Scientist: Let's start with the surface our nanobody covers on the target, the PHA accumulation regulator DNA-binding N-terminal domain-containing protein from Bacteria. It is mostly helical, with a nonpolar patch bordered by acidic side chains. Every structure and every verdict on binding here is a model's estimate, not a measurement. Numbers simply count along each chain as shown.

Target sequence: MLEEKGTLPFGIERDGAVHRKYTLREQLVCDAIEVFDSDDAERAGKSDSFFGVCVMAQRLSVDGIPQEEITTALLMTMRQTDFNELAAADKRLEEKRRTFRGAAEAAAKAPDSVGEAGA

Starting binder sequence: QVQLQESGGGLVQPGGSLRLSCSASGSTSIIALMGWYRQALGKQRELVANISLRGRINYIDSVKGRFTISRDNAKNMVYLQMNSLKPEDTAVYFCNAYVIVFGGSAYALSYWGQGTQVTVSS

Modelled complex:
């Protein structure tokens, strides 16, 4: 699974501590389905920007914050500078995905040497 | 391209029943959410009920206990059984679907039917 790690410029406050280290994973098919299986479904359907935040919340983890607290509501309260860092991380993930895809296409044209070719 | 086709509207007396149906055709994409909205004359369109691919259901308070939404995922159909109809249920009812489109990043597209008139009048 492709991931990007980084540090939020300001960070998220929880119980008097500020948490800045994050991991952003690649988007999975289930991330979009889960948004529409949630209380956010109607609003996400009406706003592409809000849908994007909902999907980001599924993909984000922050060291020191329980995953169940990384919600759409939490992301909606982030400083713009911190959210811009996540957007930049997402662009780096897209670039990694392109590089990974190029390497996978090159490998698919070559004979398998050993082991499983994947699922 | 998804096309939504509604049926089942009409004129009924208070206390009567109608069943709305909506079929989705034209795509093999994942339809993540289907539902019904209504718009009464001079009012904004409002959600009535929706149902997700996994079966999560929401109703607005004014229809709870009277309306039942259901979905057939294999046929891409959504239904709204409307019982104990009241004059305030009079509106144009629209089928709605949110379809997930996969590519670089997944996104959702919204599709709407043309609407079907429901009139509850004594």
């Amino acid at each position: 699974m492709l991931e990007e790690k980084g540090t939020l410029p300001f960070g998220i406050e929880r119980d008097g501590a500020v948490h800045r280290k994050y991991t952003l994973r690649e988007q999975l098919v289930c991330d979009a389905i889960e948004v529409f299986d949630s209380d956010d479904a109607e609003r996400a359907g009406k706003s592409d920007s809000f849908f994007g935040v909902c999907v980001m919340a599924q993909r984000l983890s922050v060291d020191g914050i329980p995953q169940e607290e990384i919600t759409t509501a939490l992301l909606m309260t982030m400083r713009q500078t911190d959210f811009n860092e996540l957007a930049a991380a997402d662009k780096r993930l897209e670039e990694k995905r392109r590089t990974f895809r190029g390497a996978a296409e090159a490998a698919a044209k070559a004979p398998d040497s050993v082991g499983e070719a994947g699922a | 391209q998804v096309q939504l086709q509604e049926s089942g509207g009409g004129l009924v007396q208070p206390g009567g029943s109608l069943r709305l149906s909506c079929s989705a055709s034209g795509s093999t994409s994942i339809i993540a959410l289907m539902g019904w909205y209504r718009q009464a004359l001079g009012k904004q369109r409002e959600l009535v009920a929706n149902i997700s691919l996994r079966g999560r259901i929401n109703y607005i308070d004014s229809v709870k206990g009277r309306f039942t939404i259901s979905r057939d995922n294999a046929k891409n159909m959504v239904y709204l059984q409307m019982n104990s109809l009241k004059p305030e249920d009079t509106a144009v009812y629209f089928c709605n679907a949110y379809v997930i489109v996969f590519g670089g990043s997944a996104y959702a597209l919204s599709y709407w039917g043309q609407g079907t008139q429901v009139t509850v009048s004594s």

What holds the starting pose together?

Colleague: In the nonpolar patch, binder I30 packs against target I33, A32 against F36, L33 against F36 and A41, and I100 against A32 and I33. Y98 covers target F36 and G45, F102 meets V29, and A108 meets F36. At the acidic edge, binder R54 pairs with target E34 and R56 with D39, while S52 hydrogen-bonds to D37. From the framework, Y37 hydrogen-bonds to target E42, and L47 packs against it.

Scientist: The first round makes four mutations in the CDR1 and CDR2 loops: A to Y at position 32, L to I at 33, R to Y at 54 and R to Y at 56. How does the design fare?

Colleague: It is a much poorer predicted binder, so the starting design remains the incumbent. Both arginines had paired with target acids, R54 with E34 and R56 with D39. Tyrosine carries no positive charge, which may be part of the loss. The model places none of the four new side chains reliably, so the blame can't be divided.

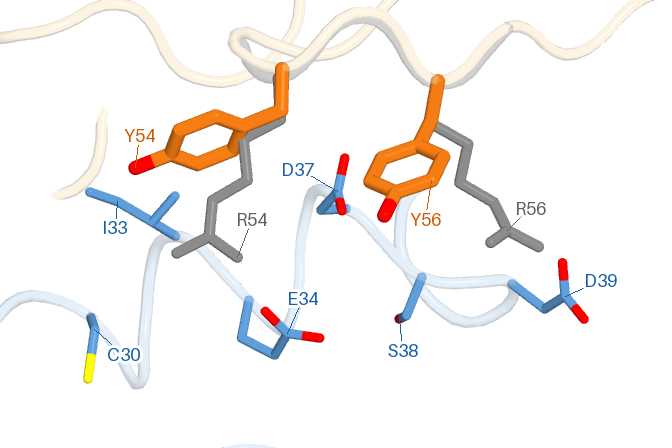
R54Y and R56Y laid onto the earlier design's pose, near target E34, D37, S38 and D39, with old side chains gray, new ones orange and target residues blue. These views use one predicted model apiece and draw its polar contacts as dashes; the description keeps to bonds found in a majority of the models.

Scientist: Next is a single mutation in CDR2, R to K at position 56. Does it matter?

Colleague: The predicted effect is neutral, and the incumbent stays. K56 keeps the salt bridge with target D39 and the packing on D37, giving up only the contact with S38. Nearby, binder R54 picks up a salt bridge with D37. The likely reason for the tie is that lysine preserves the positive charge.

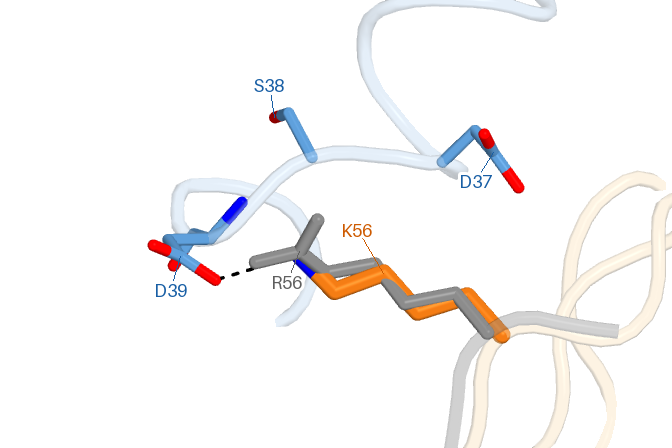
R56K beside target D37, S38 and D39.

Scientist: Now I to E at position 30 in CDR1, along with three CDR3 mutations: F to D at 102, A to Y at 106 and Y to W at 107.

Colleague: This one is predicted to bind far worse, and it is not carried forward. I30 had packed on target I33 and F102 on V29, while A106 and Y107 made only marginal contact. Two new acids facing nonpolar side chains are a plausible cause. The new side chains have no dependable placement, though, so that remains a guess.

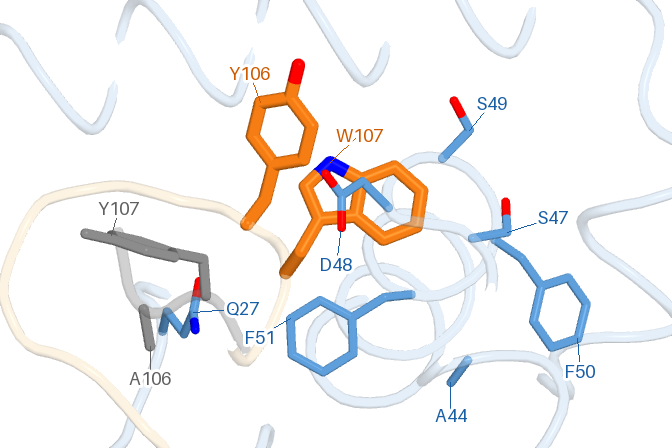
A106Y and Y107W laid onto the earlier design's pose, near target Q27, A44, D48 and F51.

Scientist: Another group of four, then: R to N at 56, Y to N at 98, I to V at 100 and F to V at 102.

Colleague: No real change is predicted, so the incumbent holds. N56 swaps the salt bridge with target D39 for a hydrogen bond to the backbone of D37. N98 keeps F36 but drops G45, V100 keeps A32 but drops I33, and V102 still packs on V29. Binder A108 also gains F51. Perhaps enough nonpolar contact survives to offset the losses, but a group result can't show which mutation helps or hurts.

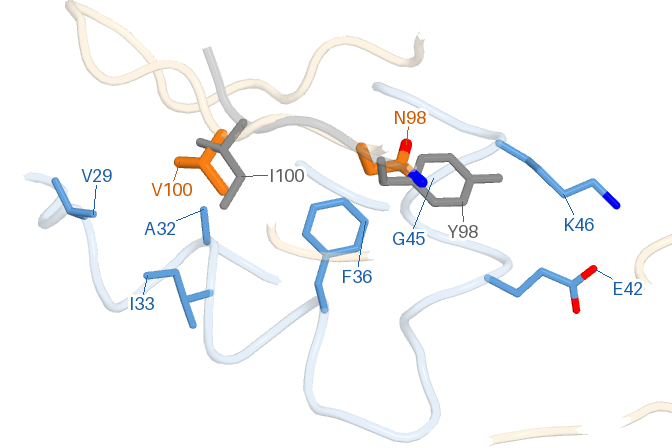
Y98N and I100V near target A32, I33, F36 and G45.

Scientist: Back to position 56 alone, this time R to Q.

Colleague: That is computed to be unfavorable, and the incumbent stays. Arginine had paired with target D39 and packed on D37 and S38. Glutamine is polar but uncharged, so losing the charge attraction is the likely reason. The model can't settle where Q56 sits.

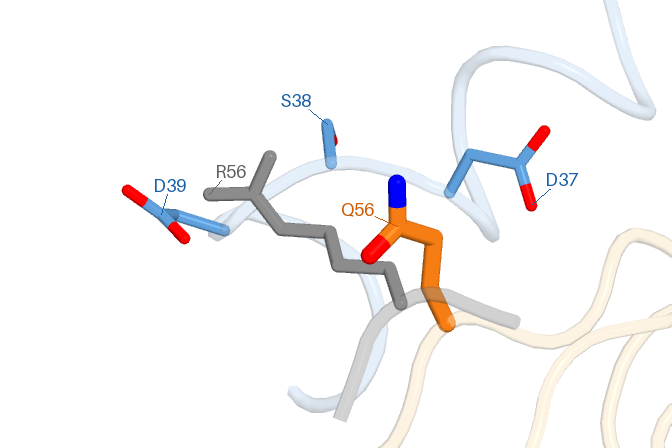
R56Q beside target D37, S38 and D39.

Scientist: Three loops change together in this round: I to L at 30, S to Y at 52 and Y to Q at 98.

Colleague: The predicted effect is strongly negative, and the incumbent is unchanged. I30 had touched target I33, S52 had hydrogen-bonded to D37, and Y98 had covered F36 and G45. Tyrosine is far bulkier than serine, so crowding near D37 is one possibility. None of the three replacements is placed with confidence, and the round doesn't separate them.

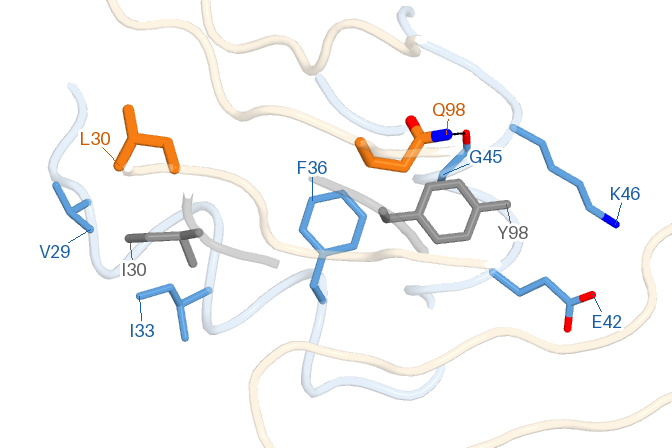
Y98Q and I30L near target I33, F36 and G45.

Scientist: A single CDR3 mutation now, A to P at position 108.

Colleague: It is a better predicted binder and becomes the incumbent. A108 packed only on target F36, whereas P108 packs on both F36 and F51. Proline's larger nonpolar surface probably accounts for the gain. It comes despite two lost contacts elsewhere, binder L33 with A41 and I100 with I33.

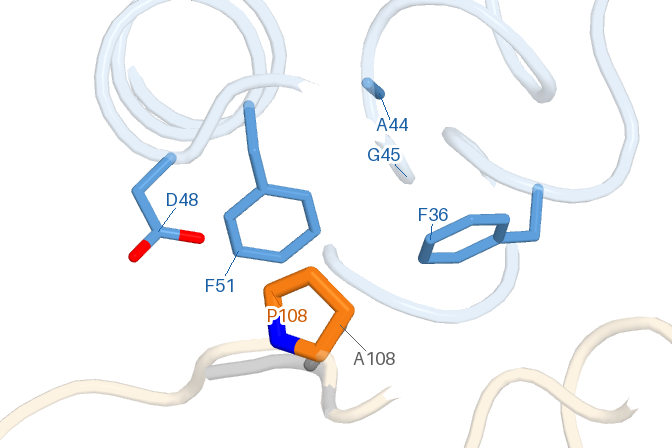
A108P near target F36, G45, D48 and F51.

Scientist: On that new incumbent, CDR3 takes I to M at 100, F to S at 102 and P to I at 108.

Colleague: The trio is predicted to bind worse, so P108 and its neighbors stay. In the incumbent, I100 packs on target A32 and F36, F102 on V29, and P108 on F36 and F51. Serine is small and polar, a weak match for V29, which may contribute. The new positions are uncertain, and no single mutation can be blamed.

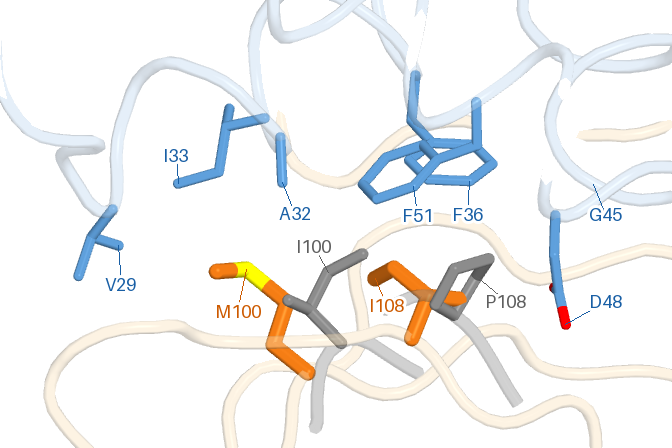
P108I and I100M near target A32, I33, F36 and F51.

Scientist: What about Y to N at 98, A to Q at 106 and P to L at 108?

Colleague: This makes a much poorer predicted binder, and the incumbent survives. Y98 had packed on target F36 and G45, and P108 on F36 and F51, while A106 only grazed its surroundings. Giving up Y98's aromatic ring could hurt, yet N98 was also present in the earlier group that came out level. With no trustworthy pose for the new side chains, the cause stays open.

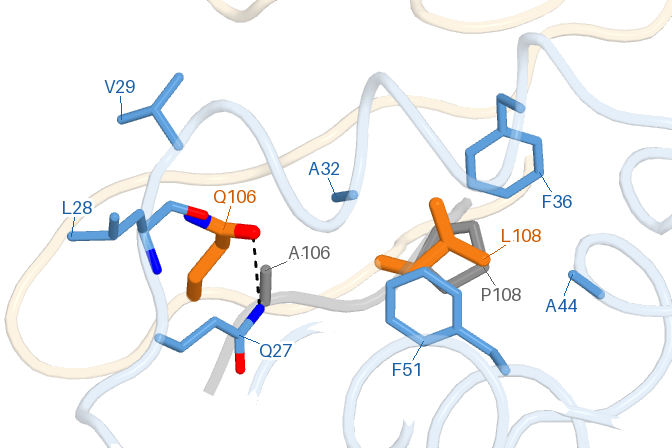
P108L and A106Q near target Q27, A32, F36 and F51.

Scientist: The next round spreads out: R to L at 54 and I to T at 57 in CDR2, with G to D at 104 and S to G at 110 in CDR3.

Colleague: The predicted effect is positive, and all four mutations enter the incumbent. L54 gives up the salt bridge with target E34 but packs on I33 as well as D37. D104 forms a salt bridge with R98, though it also sits near the like-charged E94. Positions 57 and 110 have no steady target contact before or after. Binder L33 regains A41, and I100 regains I33. The added nonpolar contact may help, but the four mutations share the credit.

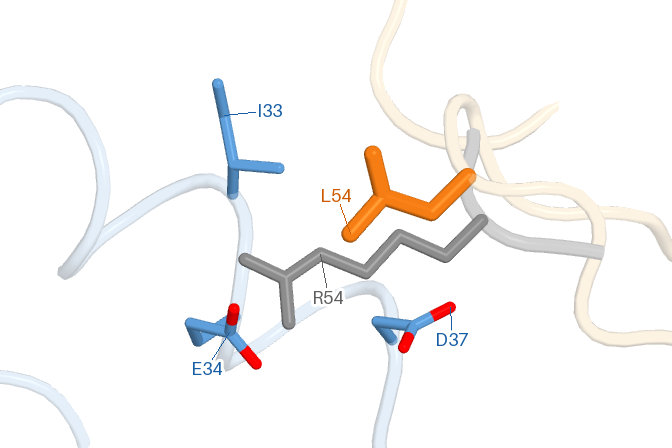
R54L near target I33, E34 and D37.

Scientist: Position 56 comes up again, alone, as R to F.

Colleague: It is a poorer predicted binder, so R56 stays. F56 still packs on target D37 and S38 but cannot form the salt bridge with D39, and that missing charge is the likely cost. Other contacts shift too: binder L54 loses I33, P108 trades F36 for G45, and F102 gains A32.

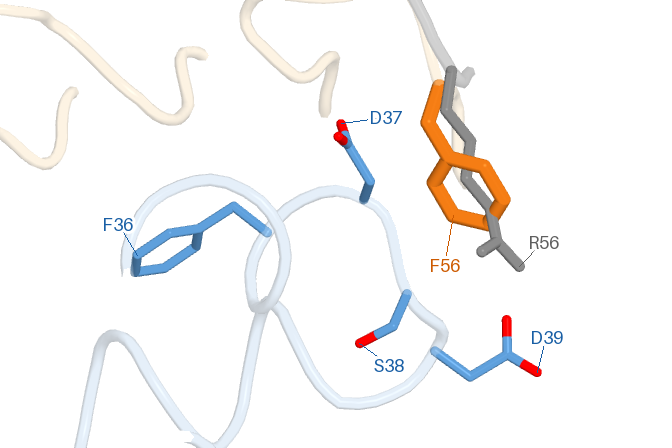
R56F near target F36, D37, S38 and D39.

Scientist: Four mutations again: I to A at 30, I to V at 100, F to N at 102 and Y to S at 107.

Colleague: The group is computed to be highly unfavorable, and the incumbent stays. I100 had packed on target A32, I33 and F36, and F102 on V29, with lighter touches from I30 and Y107. All four replacements are smaller, so reduced contact is a reasonable inference. The model is unsure of their placement and can't rank their effects.

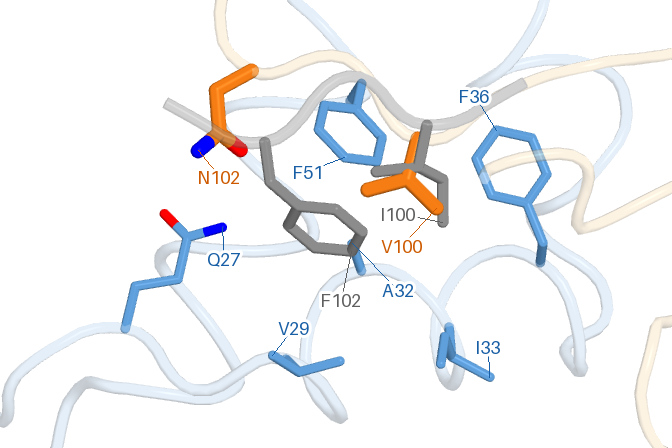
I100V and F102N laid onto the earlier design's pose, near target V29, A32, I33 and F36.

Scientist: Then A to V at 32, R to N at 56, Y to F at 98 and F to I at 102.

Colleague: Predicted binding gets worse, and none of these is kept. V32 adds target I33 to its F36 contact, and F98 holds F36 and G45 just as tyrosine did. Against that, N56 replaces the salt bridge to D39 with a hydrogen bond to the backbone of D37, I102 loses V29, and I100 loses I33. A106 gains a hydrogen bond from its own backbone to Q27. The lost contacts may outweigh the gains, but the mutations aren't separated.

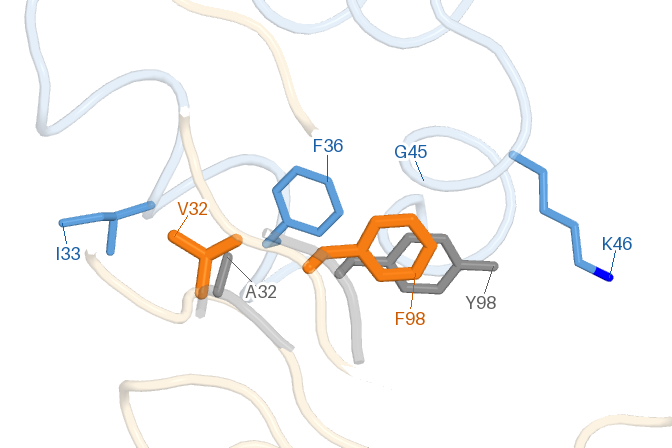
Y98F and A32V near target I33, F36, G45 and K46.

Scientist: And a more aromatic set: A to F at 32, Y to F at 98, D to W at 104 and A to F at 106?

Colleague: It is predicted to bind far worse, leaving the incumbent in place. Yet F32 reaches target A32, I33 and F36, F98 keeps its contacts, and F106 packs on Q27. W104 rests on E94 and R98 but loses the salt bridge to R98. Binder I100 trades I33 for F51, and P108 adds G45. Those contacts don't explain so large a drop; crowding by the added bulk is only a possibility.

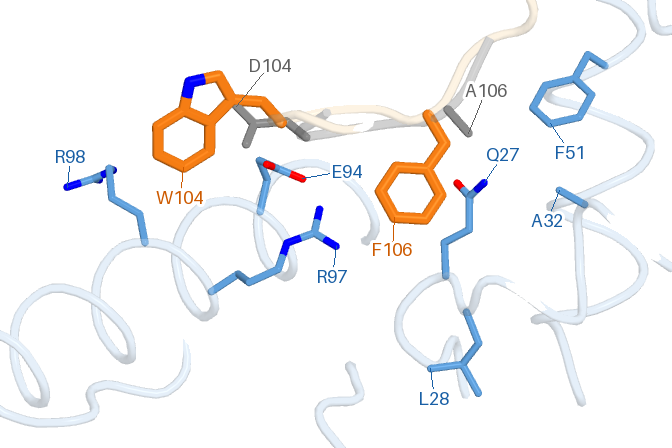
D104W and A106F near target Q27, F51, E94 and R98.

Scientist: Position 54 now changes alone, L to V.

Colleague: The predicted effect is negative, so L54 is retained. V54 still packs on target D37 but no longer on I33. Valine is smaller than leucine, which probably explains the missing contact.

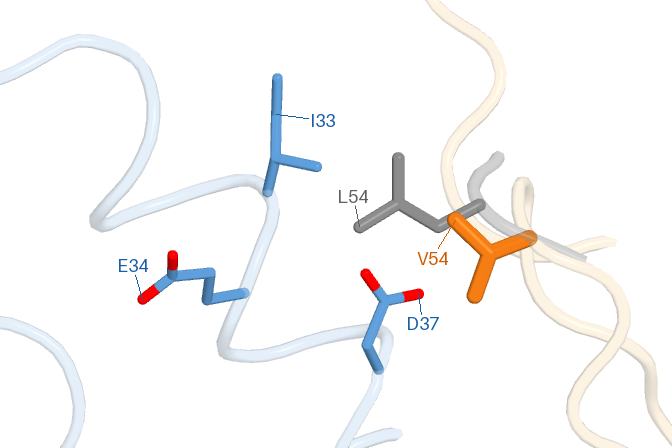
L54V near target I33, E34 and D37.

Scientist: Same position, but L to I, which keeps the size.

Colleague: Isoleucine is also a poorer predicted binder, and the incumbent stands. As with valine, the contact with target D37 remains and the one with I33 goes. Since leucine and isoleucine are equally large, the difference is probably one of shape.

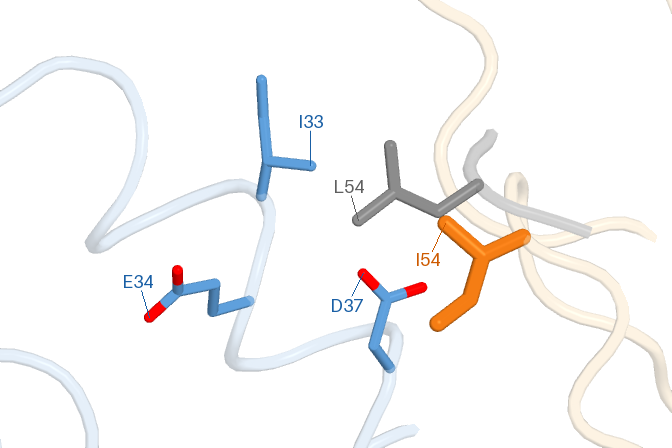
L54I near target I33, E34 and D37.

Scientist: Now S to G at 29, N to Y at 58 and F to P at 102, one mutation in each CDR loop.

Colleague: Together they are computed to be favorable, and all three join the incumbent. None has steady contact with the target afterward; P102 even loses the packing F102 had on V29. Elsewhere, D104 gains a salt bridge with target R101 and is no longer close to E94. That better charge pairing may help, but the contacts don't show which mutation is responsible.

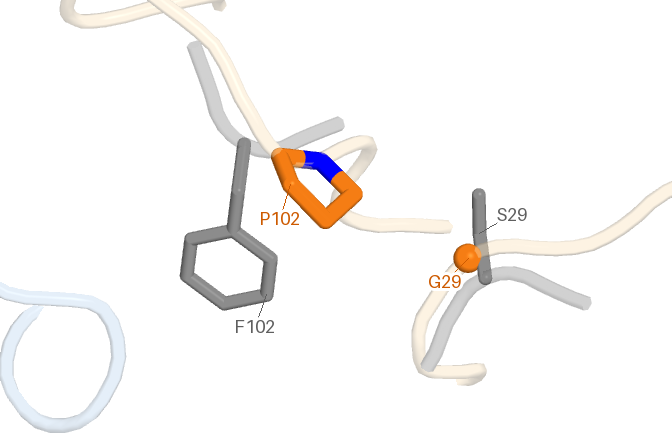
F102P and S29G, with the old binder laid onto the new pose and no target residue close enough to be drawn.

Scientist: If we stop there, what do we have?

Colleague: That last incumbent is the overall best, and it is a far better predicted binder than the start. It carries A108P, then R54L, I57T, G104D and S110G, then S29G, N58Y and F102P. The model is moderately confident in its interface.

Final binder sequence: QVQLQESGGGLVQPGGSLRLSCSASGSTGIIALMGWYRQALGKQRELVANISLLGRTYYIDSVKGRFTISRDNAKNMVYLQMNSLKPEDTAVYFCNAYVIVPGDSAYPLGYWGQGTQVTVSS

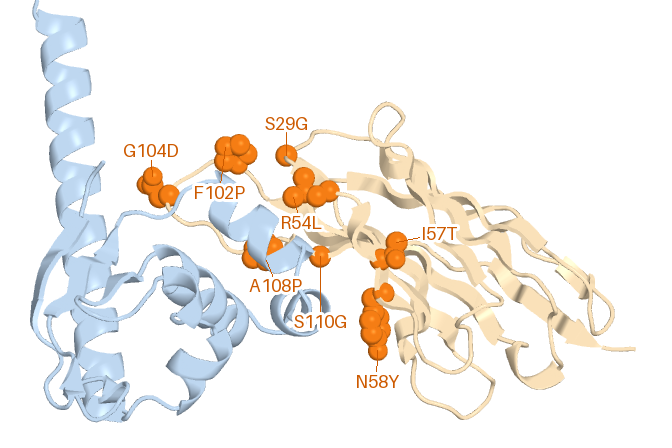
The whole final complex, with the target pale blue, the binder pale orange and the side chains that differ from the start shown as orange spheres.

Scientist: So what does this target want from a binder?

Colleague: The predictions favor a nonpolar center with well-placed charges around it. The clearest lessons come from single mutations. Position 56 wants a positive charge near target D39: lysine matches arginine, while glutamine and phenylalanine are worse. Asparagine is less clear, level in one group and part of a losing one. Position 54 favors leucine, which reaches target I33, over valine or isoleucine. Position 108 favors proline over alanine, against F36 and F51; isoleucine and leucine there appear only in losing groups.

Other lessons are tentative because mutations came together. I30, L33 and I100 supply nonpolar contact, and replacing them never led to a gain, though I100V was in the level group. Y98 covers F36 and G45, and none of its replacements was in a winning group. Position 32 looks best small, since valine, tyrosine and phenylalanine all came with losses. S52 keeps its hydrogen bond to D37, and an acid at 104 can pair with target arginines. Position 102 is harder to read: valine was in the level group and proline in a winning one, while aspartate, serine, asparagine and isoleucine came with losses.

What to avoid, then, is removing the charge at 56, trading leucine 54 for a branched neighbor, or assuming that more aromatic bulk means better binding. Acidic or small polar replacements in the nonpolar center also look risky, though no round tested one there alone.